Biochemist: The target is ribosome-binding factor A from Erysipelothrix: MTVKKERIESIIKRELAPVIQNRLNDPSLKFVSITEVDVTNDFSFATIYVSFLEDSKKQPGMDALNKAKGMLRSEVSKALSIRRTPELIFKLDESSEYGAKIDGILESLKK

The starting design is a 92-residue minibinder: SMLLIMLLEALIAMMRYVIRQGPSYFLVKKFIKELRKSIKVLKEVYGKEYPEEIKKMEYYLRRLKKAKSKEEYKEIINELISFLKRWIKRLQ

Predicted starting complex, target first:
């Protein structure tokens, strides 16, 4: 099951990125990135992790993504050849910030 | 020292974030990467001072790599948080 799941996750990531960047035309989404897509084993839900360059864009950007869910799911549906498109769940990915803080401390320890 | 406490606190913060997100395999894998890097540096810098604590961190890393369910991840992460909190308390 992991090969089909991984293929669907890759398609969703590839297809949504340009739609979010170019077609929603929302300044809060200007530098948003999709960092990972996680589809449930029964393909009912796709969790889309997103990160923002600027902290001030996180809340309005998440609000904009949630408002556009139906349109974004429709775009995903066009790209998938499965019978039913997963419902989209957007989650903020802050793991890069946590990782950067740890890495900075590790560099200080090595000096 | 201050830098060691800061590292342990940053690891705890990331673990709490991972738990809050439900966790997913994606986030656990990102934490495993940071934990492995942290253990490597701790061995280089504090290997003589805190050998048993570092060995315990290696034990938790191995358990996270073997875990197969969200319930297992939550259990292991909560245990590791508790262990690091006790280590911080001894350093203060």

How does it sit?

Structural biologist: All structures and binding changes here are computed predictions, not laboratory measurements. The binder's first two helices lie against the target's C-terminal helix, with binder Leu3, Met6, Leu7, Met14 and Val41 along a hydrophobic stripe from target Tyr98 to Leu109. Binder Ser24 and Phe26 reach the target's sheet around Tyr49. This design is our first baseline.

Biochemist: The first round puts lysine in place of binder Tyr17, which hydrogen-bonds to the target's Glu94 backbone and rests against its Ser95 and Tyr98. Does that reduce affinity?

Structural biologist: Yes, predicted affinity decreases. Lysine keeps touching target Tyr98 and forms a salt bridge with target Glu36, but the backbone bond goes and binder Phe26 loses its packing. The new charge pair apparently cannot compensate, so Tyr17 stays.

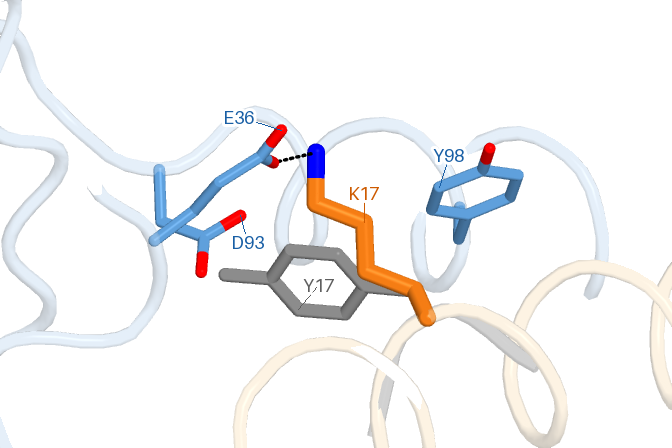
Lysine (orange) in place of binder Tyr17 (gray, overlaid on the new pose), with target Glu36, Asp93 and Tyr98 in blue. In every panel, a dashed line is a polar contact in that particular model; the description keeps to bonds found in a majority of the models.

Biochemist: Binder Lys37 forms a salt bridge with target Asp103. Is histidine in its place an improvement?

Structural biologist: No, modelled binding is neither better nor worse. Histidine hydrogen-bonds to target Asp103 and touches target Leu106, probably an even trade. The baseline keeps lysine.

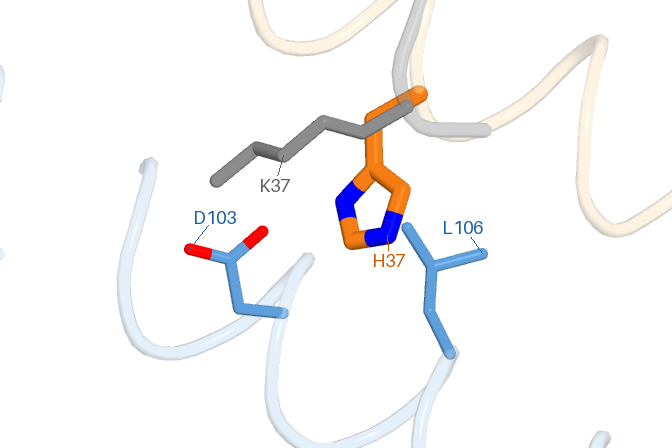
Histidine in place of binder Lys37, with target Asp103 and Leu106.

Biochemist: Binder Phe26, on helix 2, lies against target Glu36, Tyr49 and Asp93. Would tyrosine in its place make binding weaker or stronger?

Structural biologist: Stronger, the prediction says. The ring keeps its packing and adds hydrogen bonds to target Thr35 and Asp93, although binder Lys30 loses its salt bridge to that aspartate. A hydroxyl seems to suit this polar patch, and Tyr26 joins the baseline.

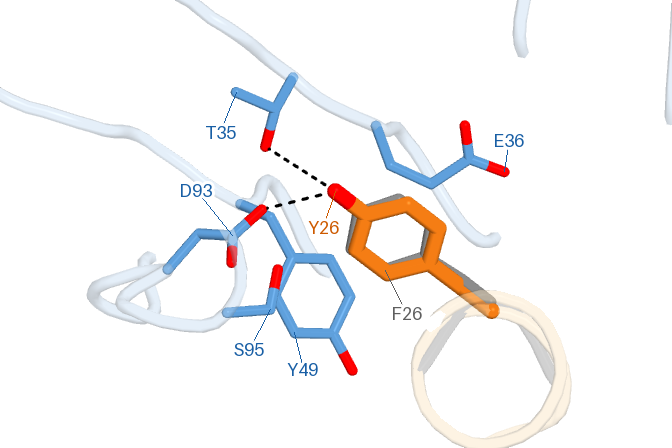
Tyrosine in place of binder Phe26, with target Thr35, Glu36, Tyr49 and Asp93.

Biochemist: Binder Pro51, in helix 3, has no lasting contact with the target. Is glycine in its place worth synthesizing for tighter binding?

Structural biologist: Probably not; computed binding looks unchanged. Glycine doesn't engage the target either, which likely explains it. Proline stays.

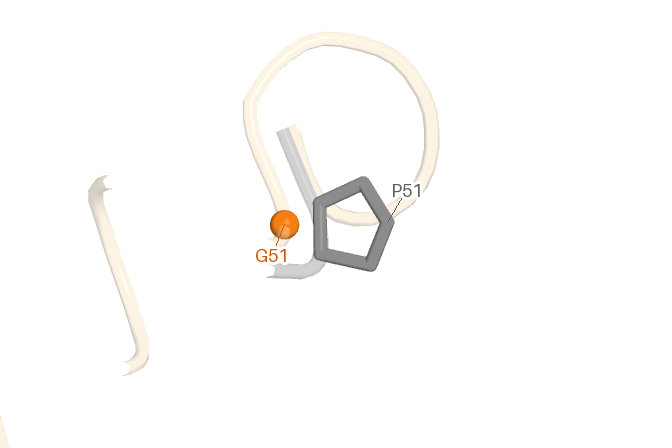
Glycine in place of binder Pro51, with no target residue close enough to draw.

Biochemist: Binder Met14, on helix 1, touches target Tyr98 and Ile102. Would phenylalanine in its place tighten or loosen the grip?

Structural biologist: It is predicted to tighten it. Phenylalanine keeps those contacts and reaches target Ser95, while binder Arg20 gains a hydrogen bond to target Tyr98. The broad, rigid ring probably covers this face of the helix more fully. Phe14 is carried forward.

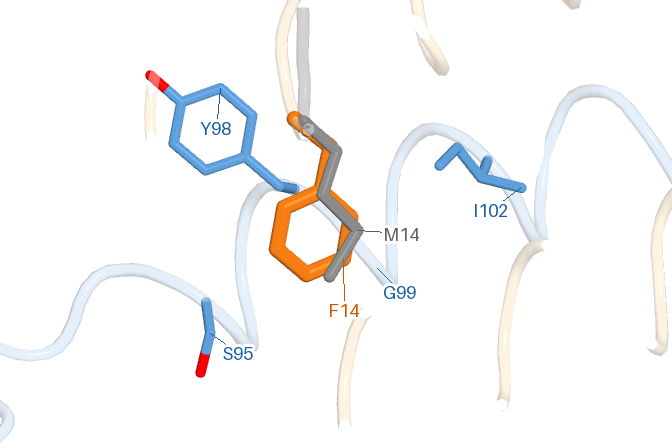
Phenylalanine in place of binder Met14, with target Ser95, Tyr98 and Ile102.

Biochemist: Binder Glu34 sits against target Gly99 and Ile102, near the like charge of target Asp103. What consequence does histidine in its place have?

Structural biologist: Predicted binding becomes weaker. Histidine touches the same residues and removes the apparent repulsion, so the contacts don't explain the loss. Glutamate stays.

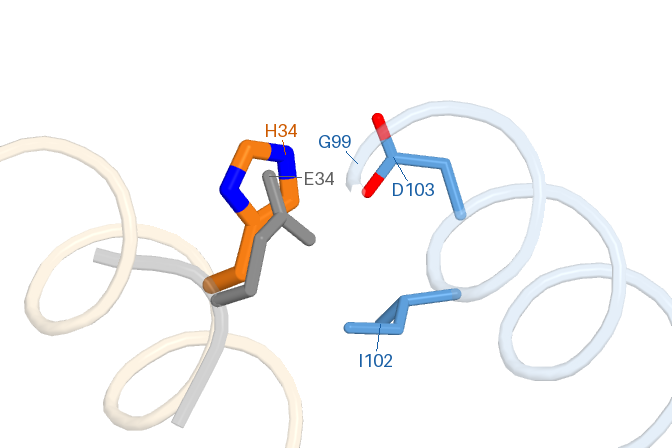
Histidine in place of binder Glu34, with target Gly99, Ile102 and Asp103.

Biochemist: Binder Arg86, in helix 4, makes no persistent target contact. Does glycine in its place reduce affinity?

Structural biologist: No, computed affinity seems steady, presumably because either residue lies away from the interface. The mutation isn't kept.

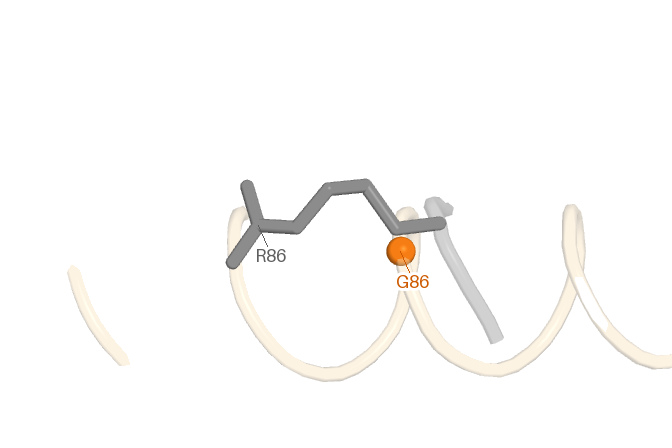
Glycine in place of binder Arg86, with no target residue near enough to show.

Biochemist: Binder Tyr17 now hydrogen-bonds to the backbone of target Leu92 and Glu94, and lies against target Glu94, Ser95 and Tyr98. Is phenylalanine in its place an improvement?

Structural biologist: No, predicted binding is about the same. Those hydrogen bonds go, but the ring keeps its packing and adds target Asp93, while binder Gln21 picks up the target's Leu92 backbone. That suggests the ring matters more here than the hydroxyl. Tyrosine remains.

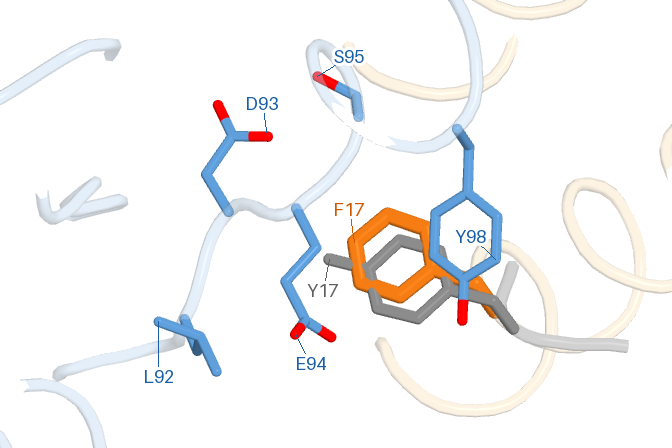
Phenylalanine in place of binder Tyr17, with target Leu92, Asp93, Glu94, Ser95 and Tyr98.

Biochemist: Binder Lys40 is on helix 2 but has no regular partner on the target. With histidine in its place, is binding weaker or stronger?

Structural biologist: Probably neither; the predictions are roughly equal. Histidine finds no partner either, and the baseline stands.

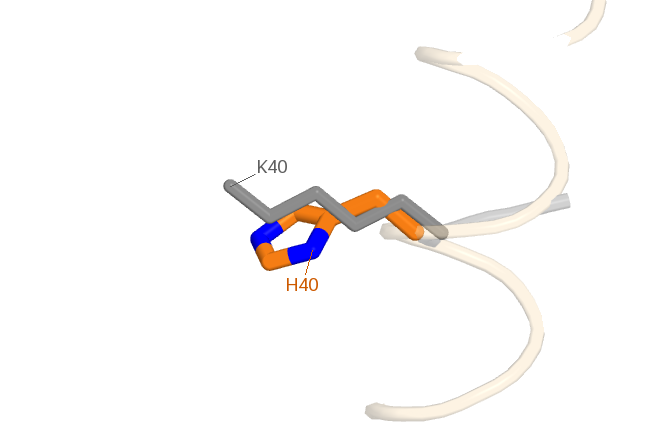
Histidine in place of binder Lys40, with no target residue within drawing range.

Biochemist: This round puts phenylalanine back in place of binder Tyr26, which hydrogen-bonds to target Thr35 and Asp93. With binder Phe14 present, is that worth synthesizing?

Structural biologist: No, it is expected to bind worse. The packing persists and binder Lys30 regains its salt bridge, but the hydroxyl's bonds vanish, as do those from binder Gln21 and Ser24 to target Lys91 and Tyr49. This supports a role for the hydroxyl, and Tyr26 stays.

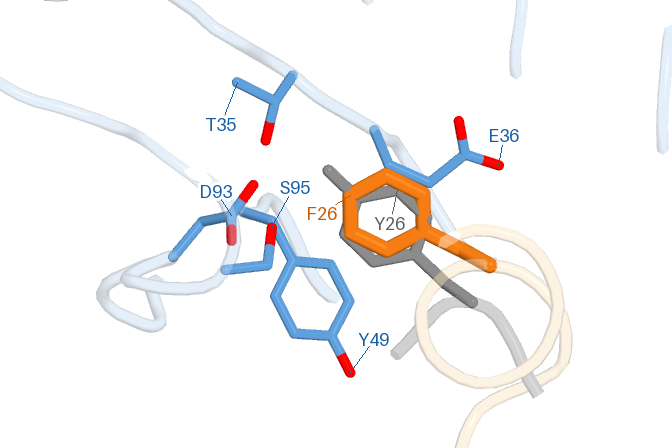
Phenylalanine in place of binder Tyr26, with target Thr35, Glu36, Tyr49 and Asp93.

Biochemist: Binder Gln21, on helix 1, hydrogen-bonds through its backbone to target Lys91. Would tryptophan in its place tighten or loosen the grip?

Structural biologist: Loosen it, by the prediction. Tryptophan leans on target Lys91 without that bond, and binder Arg20 loses its bond to target Tyr98. The bulky ring may shift this end of the helix. Glutamine is retained.

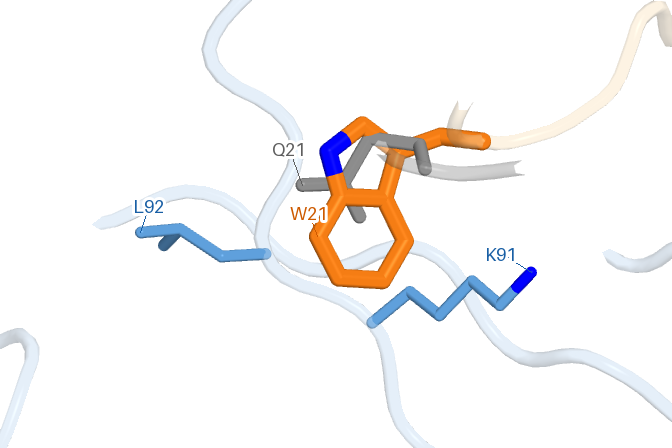
Tryptophan in place of binder Gln21, with target Lys91 and Leu92.

Biochemist: What follows from histidine in place of binder Tyr26, which bonds to target Thr35 and Asp93 and lies against target Glu36 and Tyr49?

Structural biologist: Modelled binding becomes much weaker. On the target, histidine still bonds to Asp93 and touches Thr35 and Glu36, but loses the Thr35 hydrogen bond and the Tyr49 packing. Binder Gln21 and Ser24 also lose their bonds. Phenylalanine keeps the packing and suffers less, so histidine's ring is probably too small. Tyrosine stays.

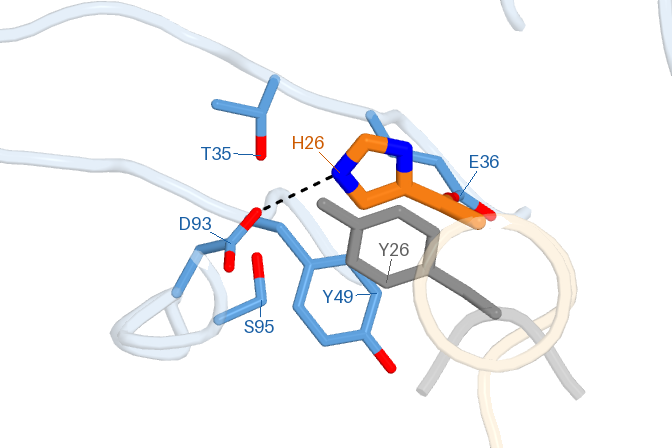
Histidine in place of binder Tyr26, with target Thr35, Glu36, Tyr49 and Asp93.

Biochemist: Does leucine in place of binder Tyr17, with its bonds to the target backbone and its ring against target Glu94, Ser95 and Tyr98, reduce affinity?

Structural biologist: Yes, predicted affinity falls sharply. Leucine touches those residues, but the backbone bonds go, along with binder Arg20's bond to target Tyr98. Since phenylalanine is tolerated while leucine and lysine are not, a flat aromatic ring seems to be the requirement. The baseline is unchanged.

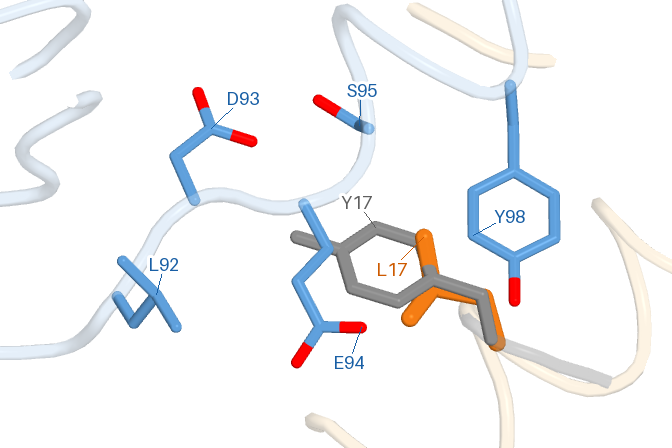
Leucine in place of binder Tyr17, with target Leu92, Glu94, Ser95 and Tyr98.

Biochemist: Binder Ser38, on helix 2, only grazes target Ile102 and Leu106. Is phenylalanine in its place an improvement?

Structural biologist: No, a predicted regression. The ring merely brushes target Leu106, while binder Met6 and Glu34 lose contact with target Ile105 and Ile102, respectively. It may wedge the helices apart, so serine stays.

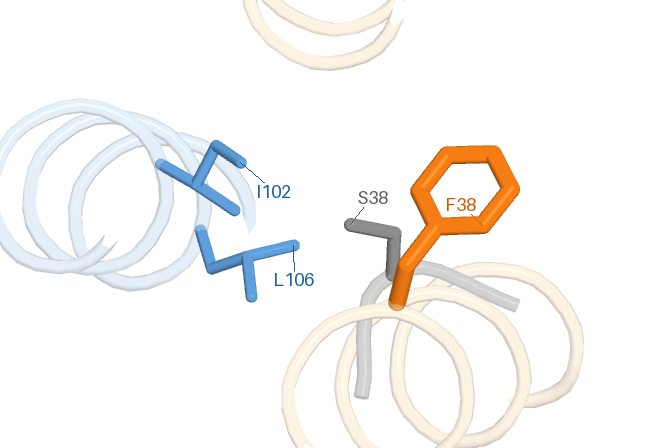
Phenylalanine in place of binder Ser38, with target Ile102 and Leu106.

Biochemist: Binder Leu27 rests on target Tyr49. Would threonine in its place bind more weakly or more strongly?

Structural biologist: Probably neither; computed binding is roughly equal. Threonine keeps that contact, suggesting a smaller side chain suffices. Leucine remains.

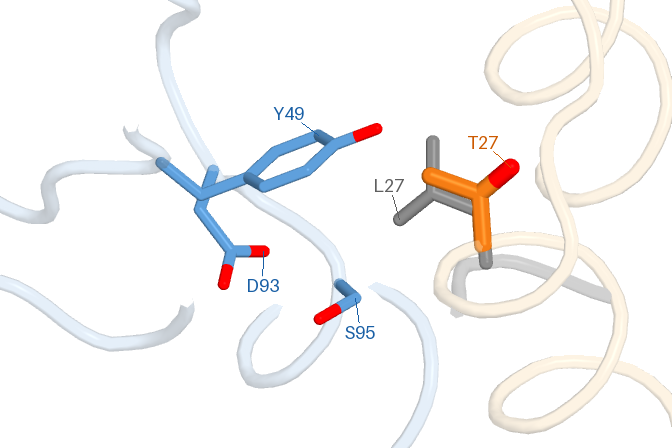
Threonine in place of binder Leu27, with target Tyr49, Asp93 and Ser95.

Biochemist: Binder Leu11, on helix 1, meets target Ile102. Is arginine in its place worth synthesizing?

Structural biologist: No, it is predicted to bind far worse. Arginine still reaches target Ile102, but binder Met6 parts from target Ile105, and binder Glu34 from target Gly99 and Ile102. A long, charged side chain probably disrupts this hydrophobic seam. Leucine stays.

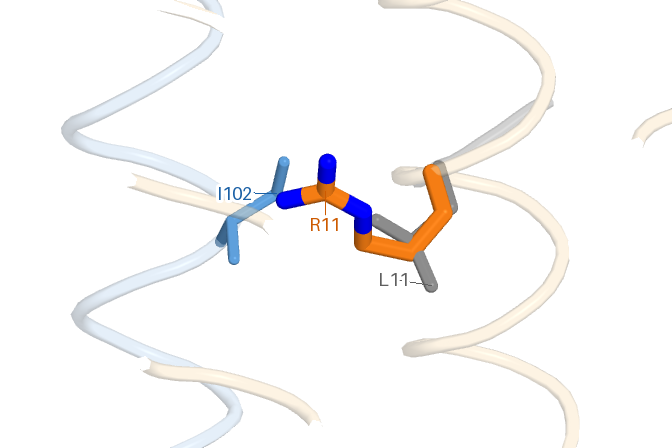
Arginine in place of binder Leu11, with target Ile102.

Biochemist: Which design comes out best overall?

Structural biologist: The one with phenylalanine in place of Met14 and tyrosine in place of Phe26: SMLLIMLLEALIAFMRYVIRQGPSYYLVKKFIKELRKSIKVLKEVYGKEYPEEIKKMEYYLRRLKKAKSKEEYKEIINELISFLKRWIKRLQ

Its predicted binding is far better than the starting design's, and its interface is modelled with confidence.

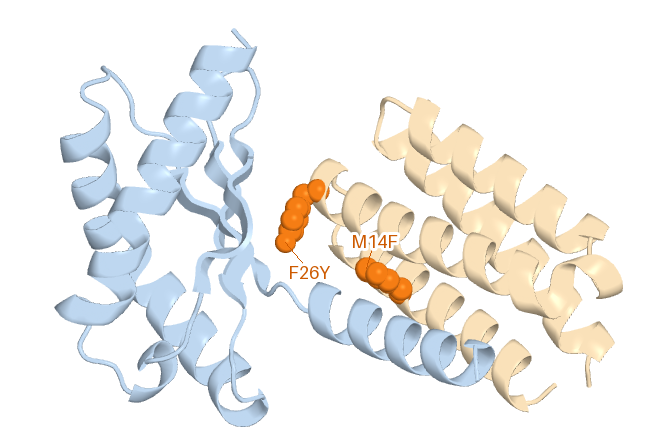
The whole final complex, with the target pale blue, the binder pale orange, and binder Phe14 and Tyr26 as orange spheres.

Biochemist: So what does this target want from a binder?

Structural biologist: The predictions favor aromatic rings at binder positions 14, 17 and 26. Phenylalanine at 14 covers target Ser95, Tyr98 and Ile102. Position 17 takes tyrosine or phenylalanine, against the start of the target helix. Position 26 prefers tyrosine, whose ring meets target Tyr49 while its hydroxyl can bond to target Thr35 and Asp93.

Around these, the predictions favor keeping the binder's hydrophobic Leu11, small Ser38, Gln21 and Glu34, the last despite its neighboring like charge. The mutations tried at binder positions 27, 37, 40, 51 and 86 make little computed difference. What they argue against is lysine or leucine at 17, a smaller ring or missing hydroxyl at 26, bulky rings at 21 or 38, and a charge at 11, in the hydrophobic seam against target Ile102.